The binder covered a patch of a SpoIIAA-like protein from Rufibacter radiotolerans, made up mostly of one helix face and the neighbouring strands. This surface mixed aromatic and aliphatic side chains with charged and polar ones. The binder, a 63-residue minibinder, met it mainly with its first and fourth helices. All structures and outcomes described here were model predictions, and none was checked by experiment.

Target sequence: MTMQLVLPQVYFKSPNLVIRFDQERQFGTAMWKGHLSSTDLREGVLLCNHVVDTYSLTRWLGDNRQMKAFSPEDEQWIIETQLPLIIASPLRRMATLVSQDQAQVAAVEHMIERAEGLHHLALQDFHYEDAALQWLLQDF

Starting binder sequence: MTFLQEFIKQNGGDDEILDILRRLFANDSKEAFEELKAYLERRAGDDSPPIQILRLYVREFRR

Each variant was built from the best design so far and compared with it, beginning with the starting design.

## Variant 1: I53→L

The binder's I53, in helix 4, lay against L46, L47 and H50 on the target helix. In the prediction, I53→L appeared to have no real effect on binding. Leucine reached the same three residues, while a few contacts elsewhere came and went. The two side chains are equally large and nonpolar, which probably made them interchangeable here. The starting design was kept.

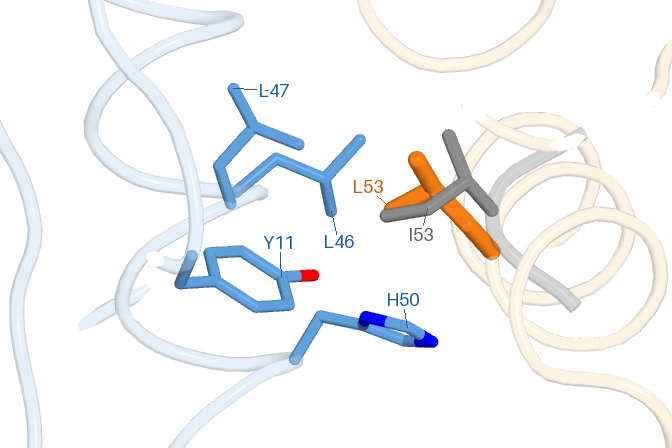
I53→L beside target L46, L47 and H50, with the old side chain in gray, the new one in orange and target residues in blue. In every panel, a dashed line is a polar contact in that particular model; the text goes by what most predictions agree on, which may be fewer bonds.

## Variant 2: F33→R and E60→Y

The binder's F33, in helix 3, had no lasting contact with the target, and E60, in helix 4, only grazed target Q82 and L85. Given F33→R and E60→Y, predicted binding rose. R33 also stayed clear of the target, whereas Y60 settled against L85. An aromatic ring plausibly suited that leucine better than a carboxylate did, but neither mutation was tried alone, so the credit could not be divided. Both were carried forward.

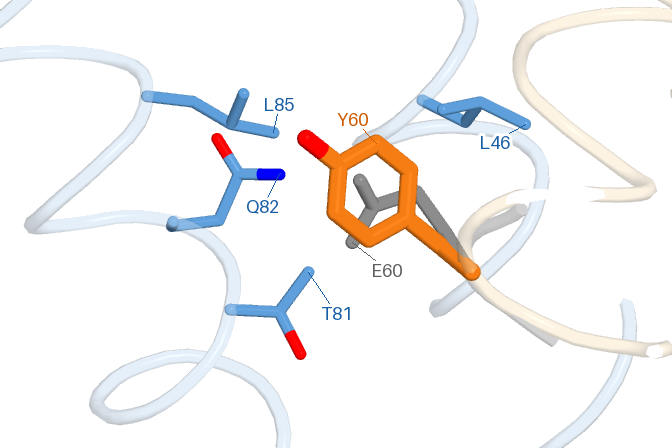
E60→Y near target L46, T81, Q82 and L85.

## Variant 3: F3→W

In binder helix 1, F3 sat among target F12, L17, L36, D40 and G44, with backbone hydrogen bonds to D40 and E43. With F3→W, the binder was expected to bind far less tightly. Tryptophan added contacts with S14 and N16, but the bond to D40 disappeared, and the binder's E6 and F7 both lost touch with target F12. The larger ring probably crowded the site and displaced the helix. F3 stayed.

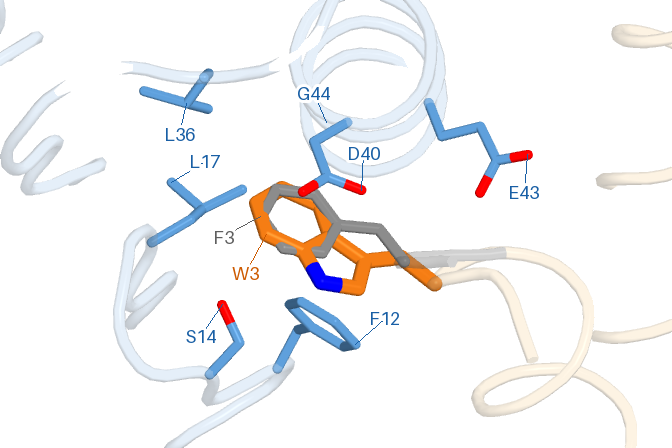
F3→W among target F12, S14, L17, L36, D40, E43 and G44.

## Variant 4: F3→V

F3→V put a small, branched side chain in place of the ring that reached target F12, L17 and L36. Once it was introduced, the binder was predicted to bind about as before. Valine gave up L17, L36 and G44, but touched F12, D40, E43 and L47 and kept both backbone hydrogen bonds. The site seemed to tolerate lost bulk more readily than added bulk. The mutation was not retained.

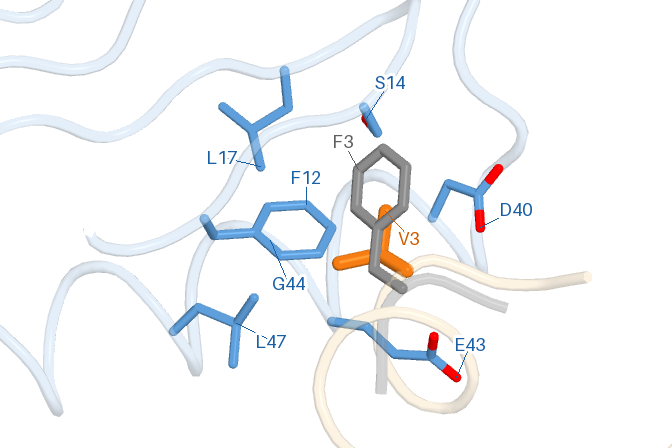
V3 from F3→V, shown with target F12, L17, D40, E43 and L47.

## Variant 5: F7→M and P49→K

The binder's F7, one turn further along helix 1, rested against target Y11, F12 and L47, while P49 in helix 4 brushed H50. Together, F7→M and P49→K appeared to impair predicted binding severely. Methionine held only L47, and lysine made glancing contact with Y11 and H50. Losing the ring beside two target aromatics was a likely cause, although this pair alone could not establish that. Both mutations were dropped.

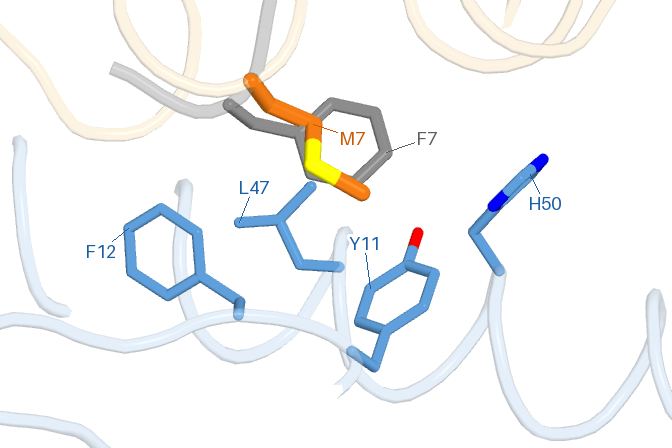
F7→M beside target Y11, F12, L47 and H50.

## Variant 6: F7→L and F61→R

These mutations replaced two binder rings: F7, next to target Y11, F12 and L47, and F61, which lay at the end of helix 4 against R42, L46 and W77. Given F7→L and F61→R, computed binding dropped steeply. The binder could no longer be placed reliably, so there were no new contacts to interpret. An arginine near target R42 might have been repelled, but either change could have been responsible. Neither was kept.

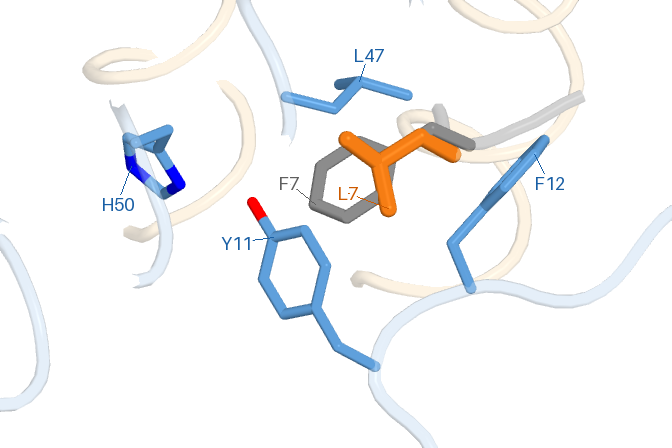
F7→L with target Y11, F12, L47 and H50.

## Variant 7: F7→V and Q10→Y

The binder's F7 and Q10, on successive turns of helix 1, both touched target F12, and F7 also met Y11 and L47. With F7→V and Q10→Y, the binder was expected to bind much less tightly. Its position on the target was again uncertain. Valine was probably too short to replace the ring, and the added tyrosine did not rescue the pair, though its own effect remained unknown. Both were set aside.

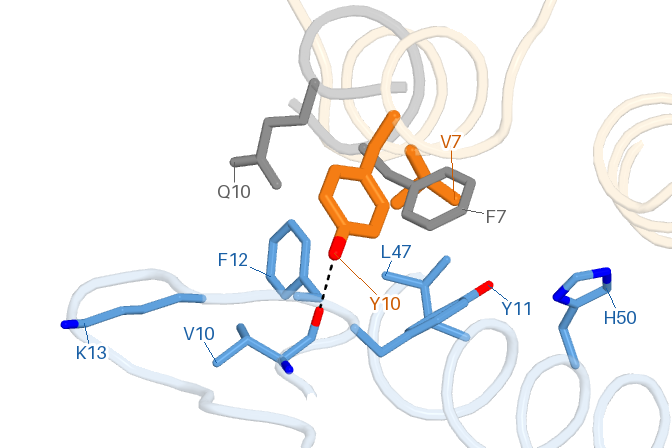
F7→V and Q10→Y near target Y11, F12, K13 and L47.

## Variant 8: I53→A

I53→A cut the binder side chain facing target L46, L47 and H50 down to a methyl group. Once this change was made, the modelled binder held the target far more loosely. Alanine reached only H50, and the neighbouring Q52 lost its hydrogen bond to that histidine. A methyl group presumably left too much of the nonpolar surface uncovered. I53 remained.

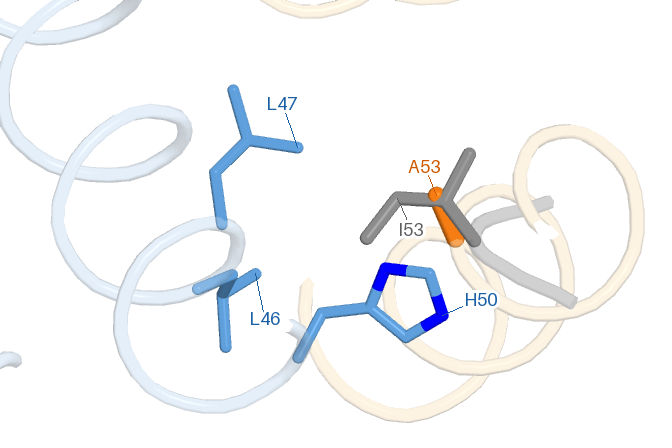
I53→A facing target L46, L47 and H50.

## Variant 9: F7→L

Here F7→L was made alone, at the binder's contact with target Y11, F12 and L47. It appeared to weaken predicted binding greatly, and no dependable arrangement of the complex emerged. This mutation was therefore enough to account for variant 6, which left the effect of F61→R unresolved. Leucine is hydrophobic but lacks a flat aromatic face, suggesting that shape mattered here. F7 was retained.

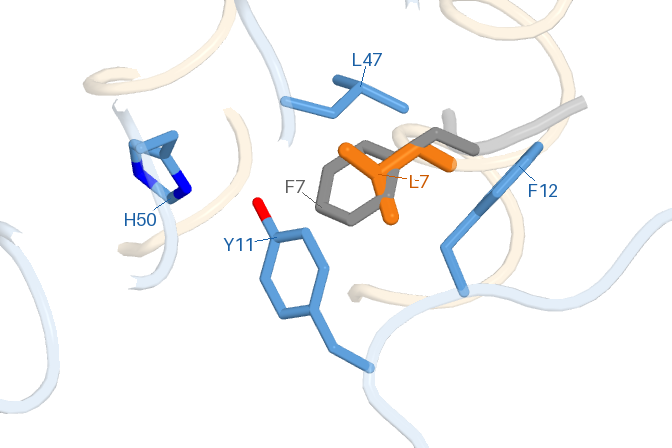
F7→L near target Y11, F12, L47 and H50.

## Variant 10: I53→V

I53→V removed a single carbon from the binder residue lying against target L46, L47 and H50. Given this mutation, predicted binding rose. Valine kept L47 and H50 but no longer reached L46, so the contacts did not explain the gain. Perhaps it fitted more comfortably than isoleucine or leucine while still covering L47, which alanine had failed to do. This became the best design so far.

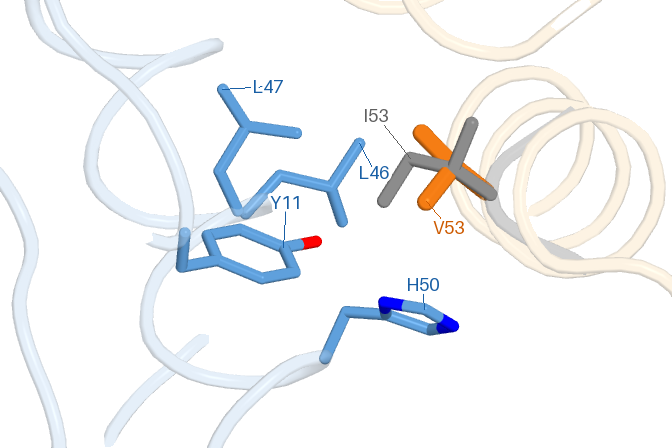
I53→V beside target Y11, L46, L47 and H50.

## Variant 11: F7→M

F7→M, now without P49→K, replaced the binder ring nestled against target Y11, F12 and L47. With it, the binder was expected to bind far less tightly. Methionine still touched all three residues, so the identity of its partners did not account for the loss. A flexible chain probably could not match the broad, rigid contact of a ring. The mutation was discarded.

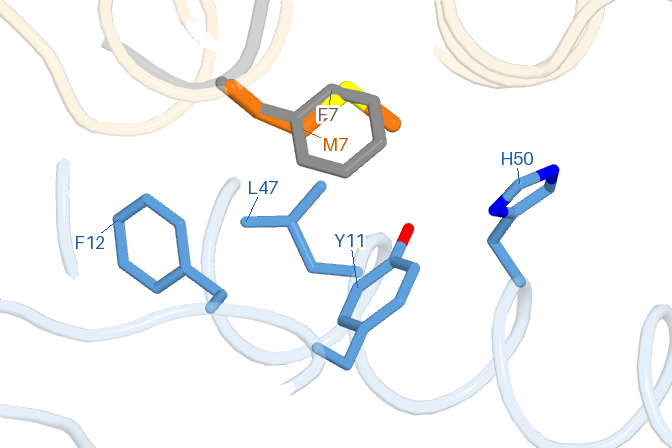
F7→M with target Y11, F12, L47 and H50.

## Variant 12: F25→H

The binder's F25, in helix 2, made only marginal contact with target E43. Once F25→H was introduced, the binder was predicted to hold the target more tightly. Histidine rested against T39. A smaller, polar ring may have suited this hydrophilic edge of the site, although no new hydrogen bond was seen. H25 joined R33, V53 and Y60 in the best design so far.

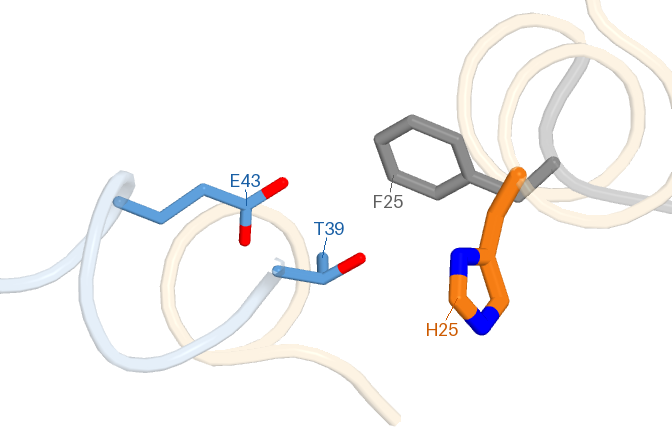
F25→H near target T39 and E43.

## Variant 13: L4→I

In binder helix 1, L4 leaned on target E43 and hydrogen-bonded to it through the backbone. L4→I appeared to leave predicted binding essentially unchanged. Isoleucine preserved both interactions and also reached L47, with no evident benefit. The backbone bond, which either residue could supply, may have mattered more than the branching of the side chain. L4 stayed.

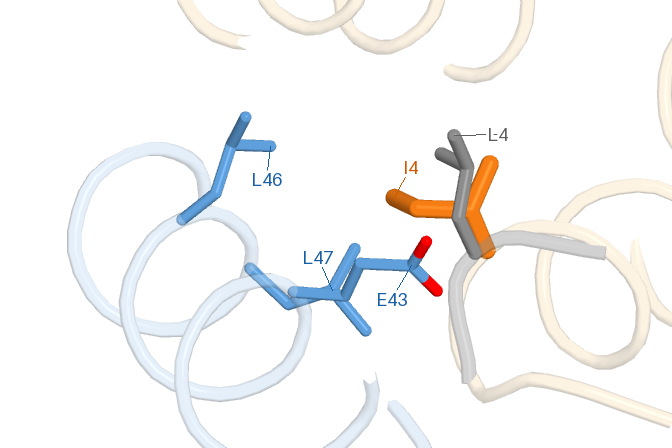
L4→I beside target E43, L46 and L47.

## Variant 14: L56→A

The binder's L56, a turn beyond V53 in helix 4, covered target L46 and H50. Given L56→A, computed binding stayed roughly level. Alanine left H50 and only skimmed L46, so the leucine's contacts seemed to contribute little. The same truncation had been costly at position 53, a reminder that neighbours on one helix can matter very unequally. The mutation was not carried forward.

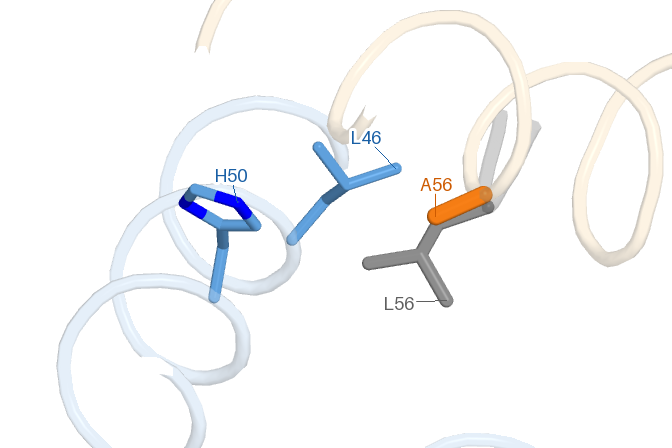
L56→A facing target L46 and H50.

## Variant 15: F7→R

F7→R placed a long, charged side chain where the binder's ring had met target Y11, F12 and L47. With this mutation, the binder was expected to bind much less tightly. Arginine touched all three and added a hydrogen bond to the backbone of Y11, but binder Q10, L56 and F61 each lost a contact. One hydrogen bond probably could not repay the loss of the ring and the cost of a charge in nonpolar surroundings. F7 was kept.

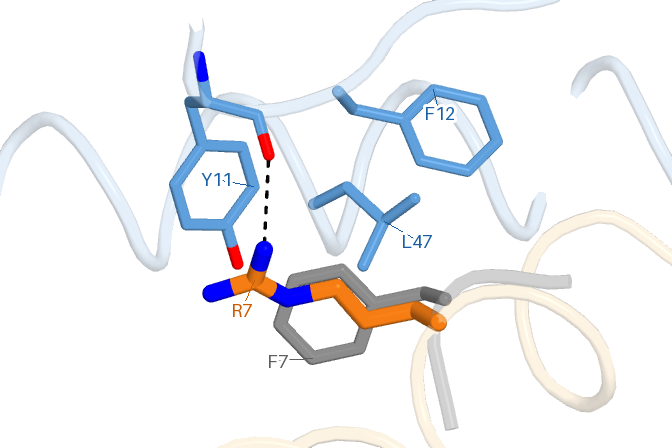
F7→R among target Y11, F12 and L47.

## Variant 16: E6→A

The binder's E6, in helix 1, lay alongside target F12. Once E6→A was in place, the modelled binder bound the target much as before. Alanine still touched F12, suggesting that the part of the side chain nearest the backbone supplied the contact and that the carboxylate added little. The best design so far was unchanged.

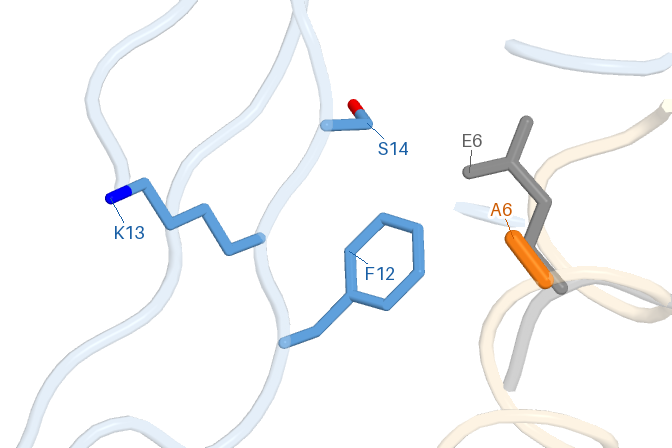
E6→A near target F12, K13 and S14.

## Variant 17: T2→E and F61→W

The binder's T2, just before helix 1, touched target T39 and hydrogen-bonded to E43, while F61 lay against R42, E43, L46 and W77. In the prediction, T2→E and F61→W appeared to impair binding heavily. E2 lost the threonine's interactions and brought its negative charge close to target D40, and W61 found no stable contact. Binder H25 also left T39. Charge repulsion and an ill-fitting ring were both plausible causes and could not be separated. Neither mutation was kept.

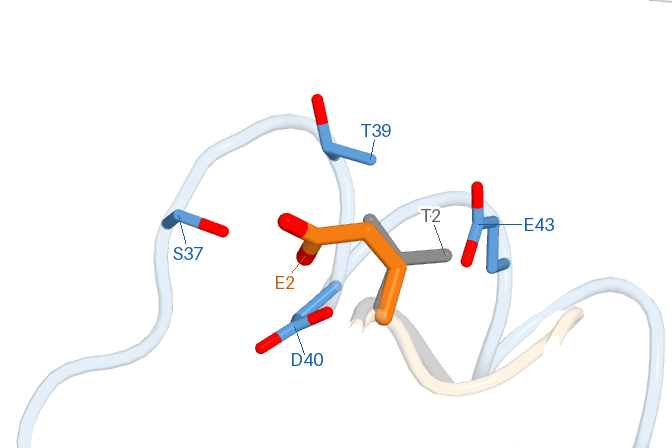
T2→E near target S37, T39, D40 and E43.

## What this target wants

The best design overall was variant 12, which carried F25→H, F33→R, I53→V and E60→Y. It was predicted to bind far better than the starting design, with a confidently modelled interface.

Final binder sequence: MTFLQEFIKQNGGDDEILDILRRLHANDSKEAREELKAYLERRAGDDSPPIQVLRLYVRYFRR

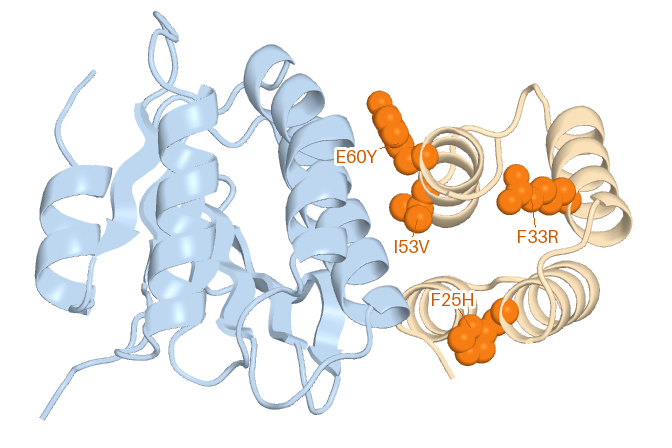
The final complex, with the target in pale blue, the binder in pale orange and side chains that differ from the start as orange spheres.

Above all, the predictions favored phenylalanine at binder position 7, against target Y11, F12 and L47. They also favored a medium-sized nonpolar side chain at 53, against L47 and H50, with valine ahead of isoleucine and leucine. Position 3 accepted phenylalanine or valine, both of which preserved the backbone hydrogen bonds to target D40 and E43.

Around this core, the predictions favored histidine at binder position 25, beside target T39. Tyrosine at 60, beside L85, was favored only as part of a pair with R33. Binder T2, bonded to target E43, and F61, against L46 and W77, looked worth keeping, although neither was changed alone. Positions 4, 6 and 56 each tolerated the one substitution tried.

The modelled results argued against leucine, methionine or arginine at binder position 7, tryptophan at 3 and alanine at 53. Less certainly, they also argued against placing an acidic side chain next to the target's D40.